Researcher: What surface does this nanobody cover on its target, an antibiotic biosynthesis monooxygenase from Bacillaceae?

Target: MIYITAYMNVKREYRDTFLEKVKELIERSNEEEGNYSYRLYEEVDQSNQFVMLEQWRDQHAIDLHNQSEHFQTFFDFAKKILNEPLTIKRFINDDD

Starting nanobody: EVQLVESGGGLVQAGGSLRLSCVASGITIEDNYLAWYRQPPGNERDWVATILGKVTFYADSVKGRFTVSRDNAKNTLYLQMNSLEPEDTATYYCWDMEEGIWGQGTLVTVSS

Predicted structure:
């Protein structure tokens, strides 16, 4: 099981467009065979500070996700609308 | 302490090639999410390329000319730059997306 946190500090003028486009990303990502969860959260006291929390079966599932049209289309859009570079952390759960 | 150190910059004529290195210490970069950015003189830092595990992405301005790769044994990220143009002149930085840290940069100057 691999957990991913992807942090996005979205420019204020792009908030509505971001929320619109990310909906398709979430829907298509949840349909991927190796995806267990793909959920967007916003920090309560920091508007436009978002995190995507993801759960994947393994690295191969993540590699397929990164190659998908829905991810690549969103990635191309996201590079234009963030206040700072995207940060992504992976957490490999070896035990329970 | 986690550090990224870029090297391989220098002066090169237009049409030339250069290979930049980013050596990581304090972390293992195997399968990490890493990127190259560049800052042209007097301008803001621009995205150049990203490597997410085995998948690579490139800015339109460098597609077909630049290649990002990594050597896990050397804990090093590379940027191969071919067919260099004067507008490629910039300080080049590596960015570790997982640690949220920048290297110190390496200067590339492309003369006509």
């Amino acid at each position: 099981m691999i957990y991913i946190t992807a942090y996005m500090n979205v420019k204020r003028e792009y908030r509505d467009t971001f929320l619109e486009k990310v909906k398709e990303l979430i829907e298509r990502s949840n349909e991927e065979e190796g995806n267990y969860s793909y959920r967007l959260y916003e920090e309560v006291d920091q508007s436009n500070q978002f995190v995507m929390l993801e759960q994947w079966r393994d690295q191969h599932a993540i590699d397929l996700h990164n190659q998908s049209e829905h991810f690549q289309t969103f990635f191309d859009f996201a590079k234009k609308i963030l206040n700072e570079p995207l940060t992504i952390k992976r957490f490999i759960n070896d035990d329970d | 302490e986690v550090q990224l150190v870029e090297s391989g910059g220098g002066l090169v004529q237009a049409g030339g090639s250069l290979r930049l290195s980013c050596v990581a210490s304090g972390i293992t970069i195997e399968d990490n999410y890493l990127a190259w950015y560049r800052q042209p003189p007097g301008n803001e830092r621009d995205w150049v390329a990203t490597i997410l595990g085995k998948v690579t992405f490139y800015a339109d301005s460098v597609k077909g000319r630049f290649t990002v790769s990594r050597d896990n044994a050397k804990n090093t990220l590379y940027l191969q730059m071919n067919s260099l143009e004067p507008e490629d002149t910039a300080t080049y930085y590596c960015w570790d997306m997982e640690e949220g840290i920048w290297g110190q940069g390496t200067l590339v100057t492309v003369s006509s």

Modeller: It covers a helical stretch of the target, including Asn66, Phe71 and Phe75, and the neighbouring loop and strand from Pro85 to Arg90. Numbering is sequential along each chain, with no antibody scheme. The structures and binding effects I describe are all predictions, not measurements.

Researcher: Round 1 makes Y33E and M97I in the binder. Keep or toss?

Modeller: Toss; predicted binding worsens. In CDR1, Tyr33 hydrogen-bonds to the target's Asn66 and rests against Ile88 and Arg90. Glutamate trades all that for a salt bridge to Arg90. In CDR3, Ile97 keeps methionine's backbone bond to the target's Ile88. Losing the ring may be the cost, but the changes come together.

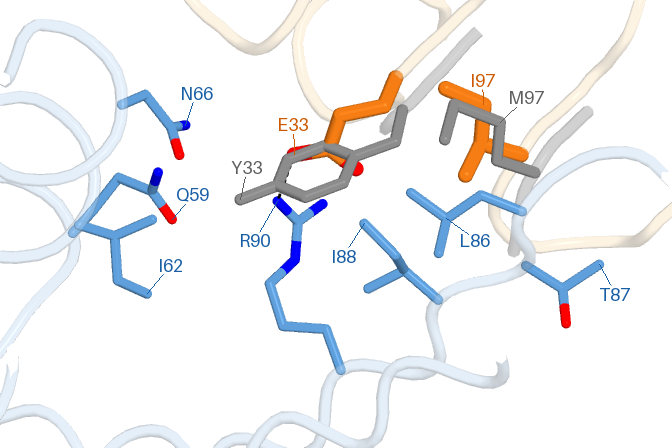
Y33E and M97I near the target's Asn66, Ile88 and Arg90, with old side chains gray, new ones orange and target residues blue. In every panel, a dashed line is a polar contact in that particular model; some don't hold up in repeat predictions, and the text doesn't count them.

Researcher: Do N32Q, V55T and G100P make it a weaker binder?

Modeller: No, predicted binding is about unchanged, so the starting design remains the current lead. Gln32 loses asparagine's hydrogen bond to the target's Arg90, while Thr55 lies against Asn66 and Gln67 as valine does. Pro100 settles onto the target's Thr87, and the binder's Lys54 gains a salt bridge to Asp63. Gains and losses may cancel.

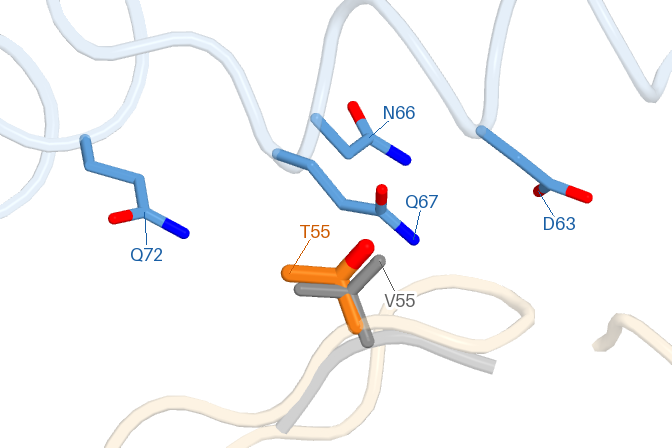
V55T beside the target's Asn66 and Gln67.

Researcher: Do D31Y, T50N and E98Y together make it bind better?

Modeller: No, it is predicted to bind worse. The target's Arg90 loses its backbone hydrogen bond with Asp31 and its salt bridge with Glu98. The new tyrosines merely lean on Arg90 and Lys89, while Asn50 still touches the target's Phe75. Removing acidic partners from a basic patch plausibly hurts.

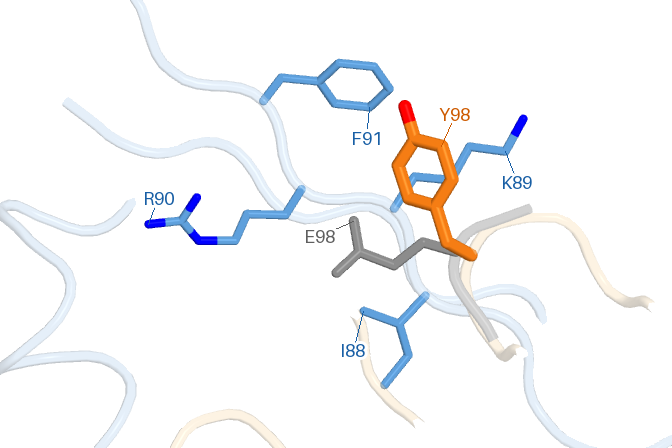
E98Y beside the target's Lys89 and Arg90.

Researcher: Does E98I alone give a better or a worse binder?

Modeller: A worse one, by prediction. Isoleucine cannot form the salt bridge to the target's Arg90 and only grazes Ile88. The binder's Asp31 also loses its bond to Arg90, so Glu98 seems to help secure this end of the starting interface.

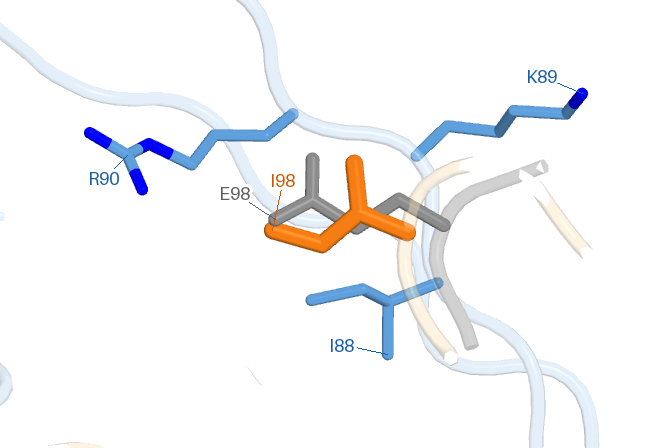
E98I near the target's Ile88, Lys89 and Arg90.

Researcher: L52F with F57W: keep or toss?

Modeller: Toss; predicted binding worsens sharply. These CDR2 residues cover the target's helical patch, Leu52 against Asn66 and Phe71, and Phe57 against Phe71, Gln72 and Phe75. Larger side chains may not fit, but the variant has no reliable placement from which to tell.

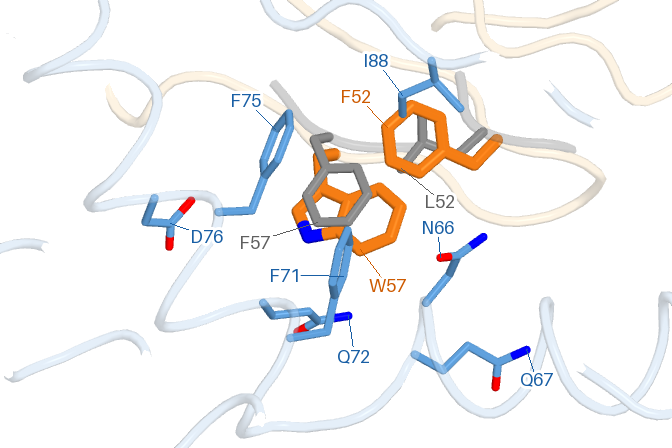
L52F and F57W near the target's Asn66, Phe71 and Phe75.

Researcher: Do V55T and F57E weaken it?

Modeller: Yes, it is predicted to be far weaker, and its position on the target is uncertain. Thr55 appears in round 2 without evident harm, so I suspect Glu57, which puts a charge where a ring meets the target's Phe71 and Phe75.

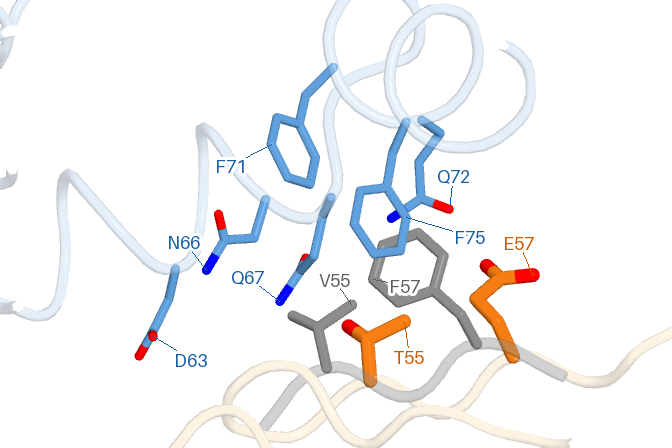
V55T and F57E near the target's Gln67, Phe71 and Phe75.

Researcher: Does pairing D31G with V55T improve binding?

Modeller: Yes, predicted binding goes up, and this becomes the current lead. Gly31 keeps the backbone hydrogen bond to the target's Arg90, which needs no side chain. Thr55 still meets Asn66 and Gln67, and its hydroxyl may suit those polar neighbours. The contacts are much the same, so they don't explain the gain or assign it to either change.

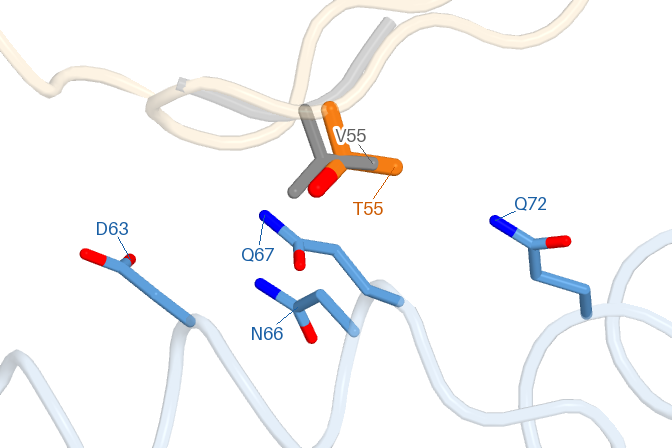
V55T next to the target's Asn66 and Gln67.

Researcher: On that lead, are Y33I, F57Y and E98Y better or worse?

Modeller: Far worse in the prediction, with no dependable bound arrangement. The changes remove Tyr33's hydrogen bond to the target's Asn66 and Glu98's salt bridge to Arg90, and add a hydroxyl to the ring facing Phe71 and Phe75. Any of them could be responsible.

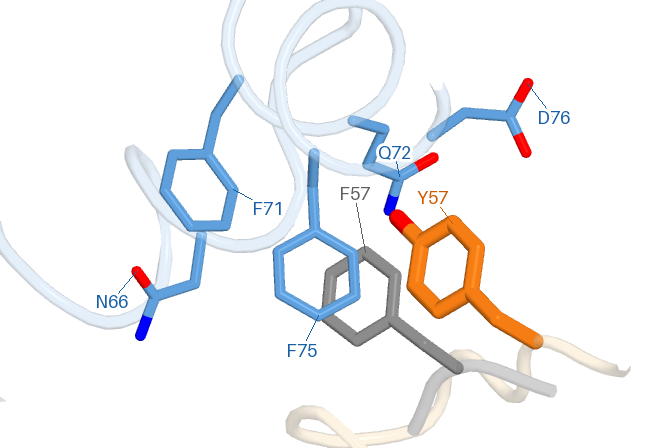
F57Y near the target's Phe71, Gln72 and Phe75.

Researcher: F57H by itself: keep or toss?

Modeller: Toss; modelled binding worsens. Histidine still touches the target's Gln72 but loses Phe71 and Phe75. This isolates position 57 and suggests that a smaller, more polar ring cannot replace phenylalanine against that aromatic pair.

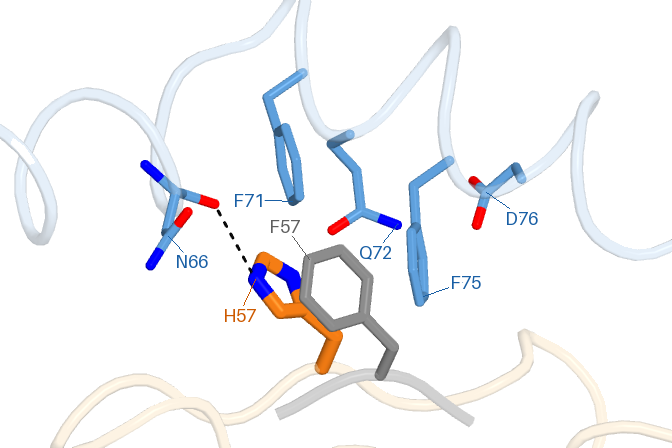
F57H by the target's Phe71, Gln72 and Phe75.

Researcher: Does N32R make it weaker?

Modeller: No, stronger by prediction, and Arg32 joins Gly31 and Thr55 in the current lead. By this stage Asn32 only brushes the target's Arg90, and arginine does the same. The gain belongs to this change, though no contact accounts for it.

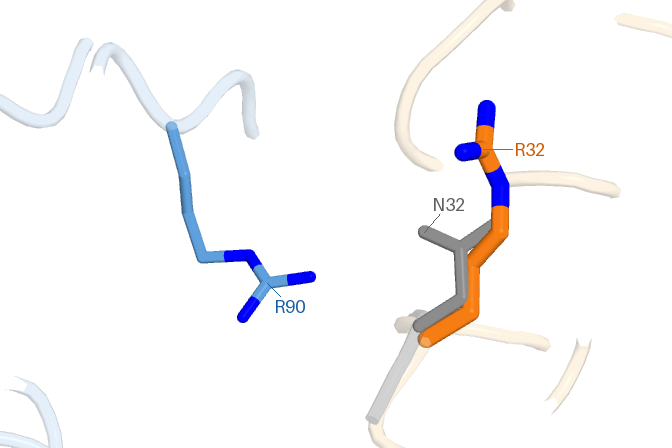
N32R near the target's Arg90.

Researcher: Does T28S help it bind?

Modeller: No, predicted binding stays about the same, and the lead keeps Thr28. Neither side chain at this CDR1 position makes lasting contact with the target, so losing a methyl group probably matters little.

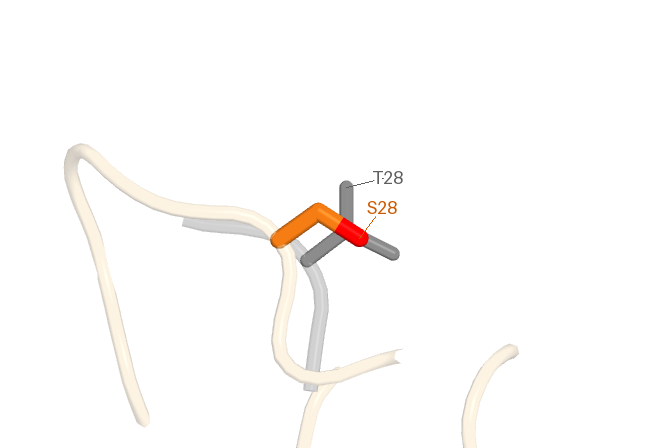
T28S, with no target residue near enough to draw.

Researcher: Is the binder better or worse with G31D and Y33W?

Modeller: Worse, as modelled. Asp31 makes a backbone bond to the target's Arg90, which Gly31 now scarcely reaches. Trp33 keeps Ile88 and Arg90 and extends to Ile62, but lacks tyrosine's hydrogen bond to Asn66. The extra bulk may fit poorly, although neither change is isolated.

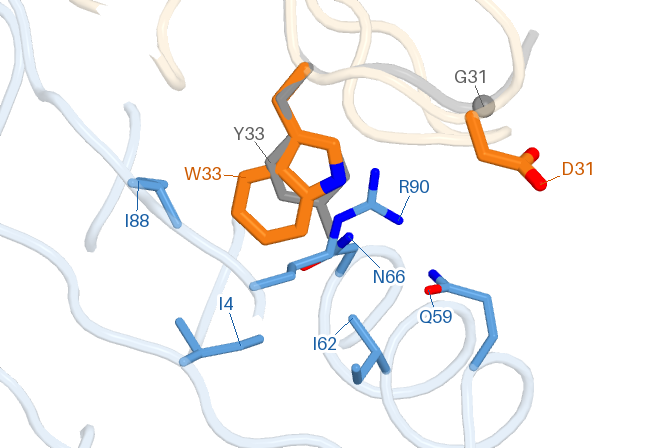
G31D and Y33W near the target's Ile62, Asn66 and Arg90.

Researcher: L52I and E98K: keep or toss?

Modeller: Toss; predicted binding falls steeply, and no trustworthy complex emerges. Lys98 puts a positive charge where glutamate pairs with the target's Arg90, so repulsion is plausible. Isoleucine branches closer to the backbone than Leu52 and could also fit badly against the target's Asn66 and Phe71.

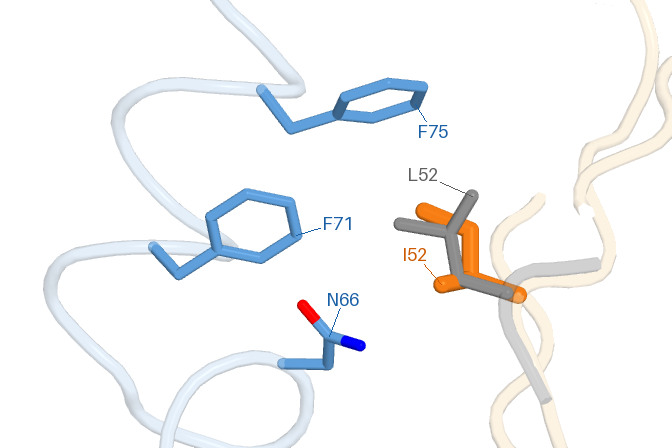
L52I beside the target's Asn66 and Phe71.

Researcher: Do G31D, M97G and G100A make it a weaker binder?

Modeller: No, a stronger one in the prediction, and all three enter the current lead. Gly97 gives up methionine's packing on the target's Leu86 and Ile88 but keeps the backbone bond to Ile88. The binder's Tyr33 leaves Asn66 and Arg90 to bond with Leu86's backbone and rest on Thr87. Asp31 now touches the target's Gln59, close to the like-charged Asp63, while Ala100, like glycine, hardly meets Thr87.

The target's Arg90 loses its salt bridge with Glu98 and gains a backbone bond with the binder's Glu30. Removing methionine may let the loops resettle, but no single change can take the credit.

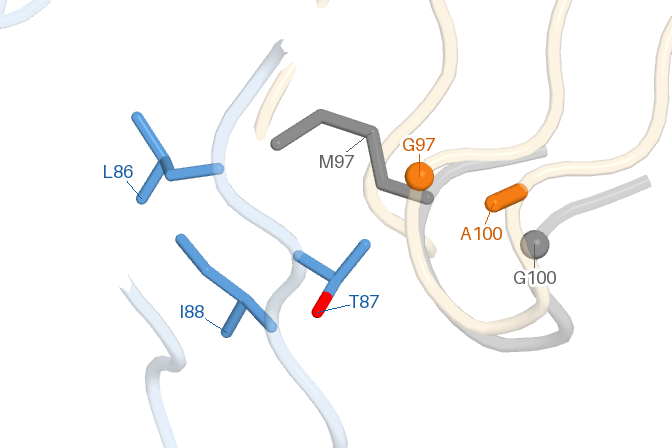
M97G and G100A along the target's Leu86, Thr87 and Ile88.

Researcher: Do K54Y, F57I and E99D raise binding?

Modeller: No, it is predicted to bind much worse. Tyr54 touches the target's Asp63 without lysine's salt bridge. Ile57 retains Phe75 but loses Phe71 and Gln72, while Asp99 preserves glutamate's salt bridge to Lys89. The CDR2 losses look the likelier cause.

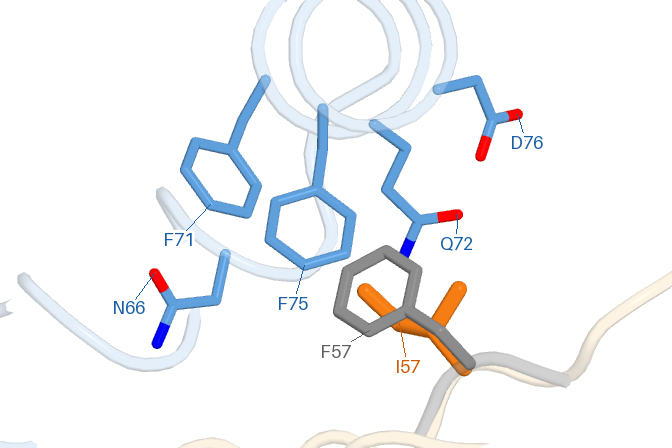
F57I near the target's Phe71, Gln72 and Phe75.

Researcher: Better or worse with Y33A, T50Y and F57R?

Modeller: Much worse, by prediction. Ala33 loses tyrosine's hold on the target's strand, and Tyr50 touches Phe75 as threonine does. Arg57 gains a hydrogen bond to Gln72 and a salt bridge to Asp76, but leaves Phe71 and Phe75. Polar links apparently cannot make up for the lost aromatic packing.

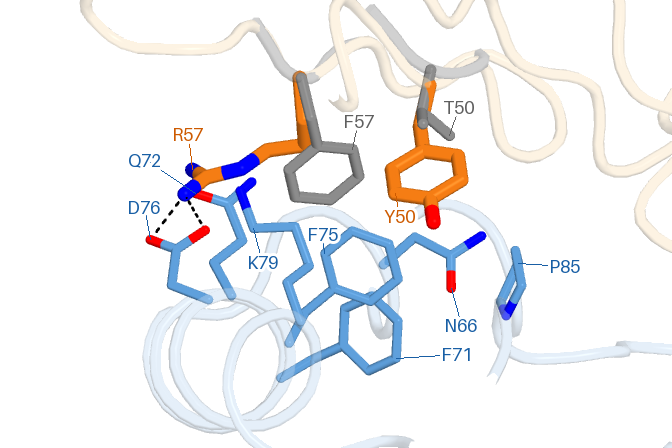
T50Y and F57R near the target's Gln72, Phe75 and Asp76.

Researcher: K54H plus E98Y: keep or toss?

Modeller: Toss; predicted binding drops a long way. His54 replaces the salt bridge to the target's Asp63 with a hydrogen bond. Where Glu98 now rests on the target's Lys89, tyrosine makes a backbone bond to it and spreads over Ile88 and Arg90. The binder's Glu30 loses its bond to Arg90. Weaker charge pairing could explain the drop, at either changed position.

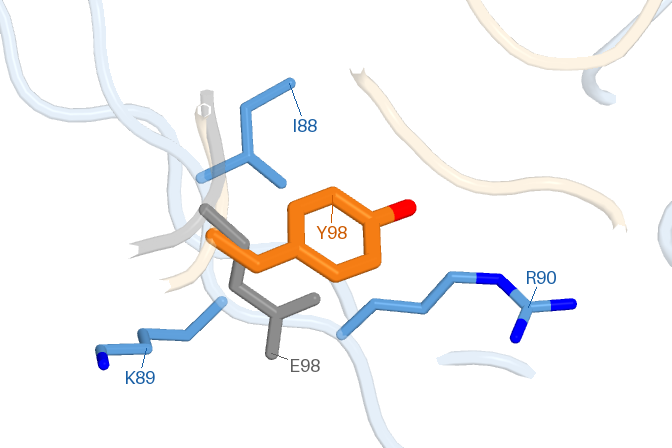
E98Y alongside the target's Ile88, Lys89 and Arg90.

Researcher: Do E30K and G97L weaken it?

Modeller: Yes, it is predicted to be weaker. Lys30 loses glutamate's backbone bond to the target's Arg90. Leu97 restores packing on Leu86 and Ile88, but the binder's Tyr33 loses its bond to Leu86, and Asp31 returns from Gln59 to Arg90. This seems to partly undo the arrangement from round 14.

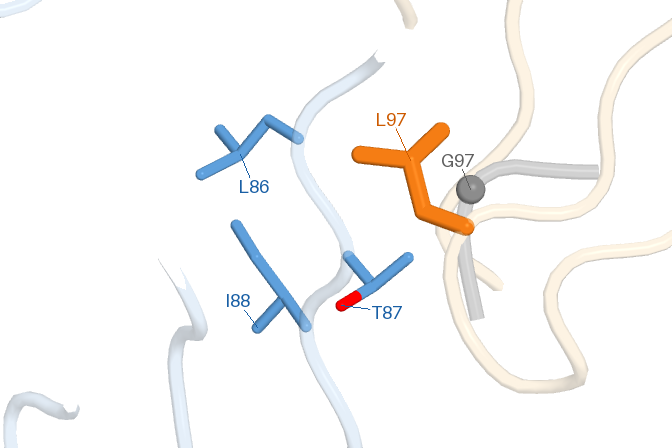
G97L against the target's Leu86 and Ile88.

Researcher: Does G97L with E98D make it bind better?

Modeller: No, modelled binding is worse, even though Asp98 gains a salt bridge and a backbone bond to the target's Lys89. Leu97 again lies on Leu86 and Ile88, while Tyr33 returns to the target's Asn66 and Arg90, and Glu30 loses Arg90. Both leucine variants drift toward the earlier contacts, suggesting that bulk at 97 hinders the newer arrangement, though leucine never appears alone.

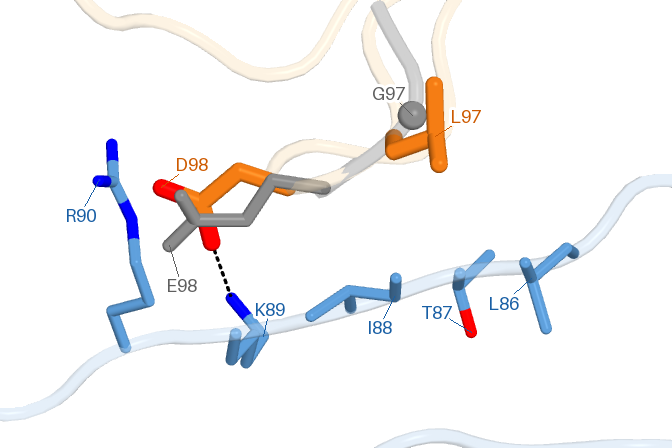
G97L and E98D beside the target's Leu86, Ile88 and Lys89.

Researcher: Which design comes out best overall?

Modeller: The lead from round 14, carrying N32R, V55T, M97G and G100A, with position 31 back to aspartate. It is predicted to bind far better than the start, and its modelled interface is confident.

Final nanobody: EVQLVESGGGLVQAGGSLRLSCVASGITIEDRYLAWYRQPPGNERDWVATILGKTTFYADSVKGRFTVSRDNAKNTLYLQMNSLEPEDTATYYCWDGEEAIWGQGTLVTVSS

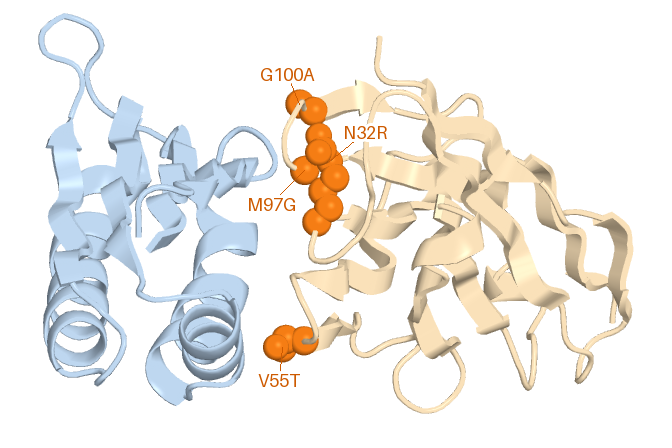
The whole final complex, with the target pale blue, the binder pale orange and side chains that differ from the start as orange spheres.

Researcher: So what does this target want from a binder?

Modeller: On the helical side, the predictions favor phenylalanine at binder position 57, against the target's Phe71 and Phe75. Every variant replacing it fares worse, though only histidine appears alone. They also favor keeping Leu52 beside it, a small residue such as threonine at 55, and Lys54 opposite the target's Asp63.

Along the strand, they favor Tyr33 and a backbone bond from position 97 to the target's Ile88, with glycine there in the best design. Glutamates at 30, 98 and 99 appear to suit the target's basic Lys89 and Arg90. Arg32 helps for reasons the contacts don't show. The framework's Tyr37 and Trp47, with Trp95 in CDR3, cover the target's Pro85 and Lys79, but their importance is untested.

The predictions argue against charge or altered ring size at 57, replacing Tyr33 or Glu98, and restoring bulk at 97, with much of that evidence coming from combined changes. An added salt bridge is no guarantee of better predicted binding when the surrounding fit is disturbed.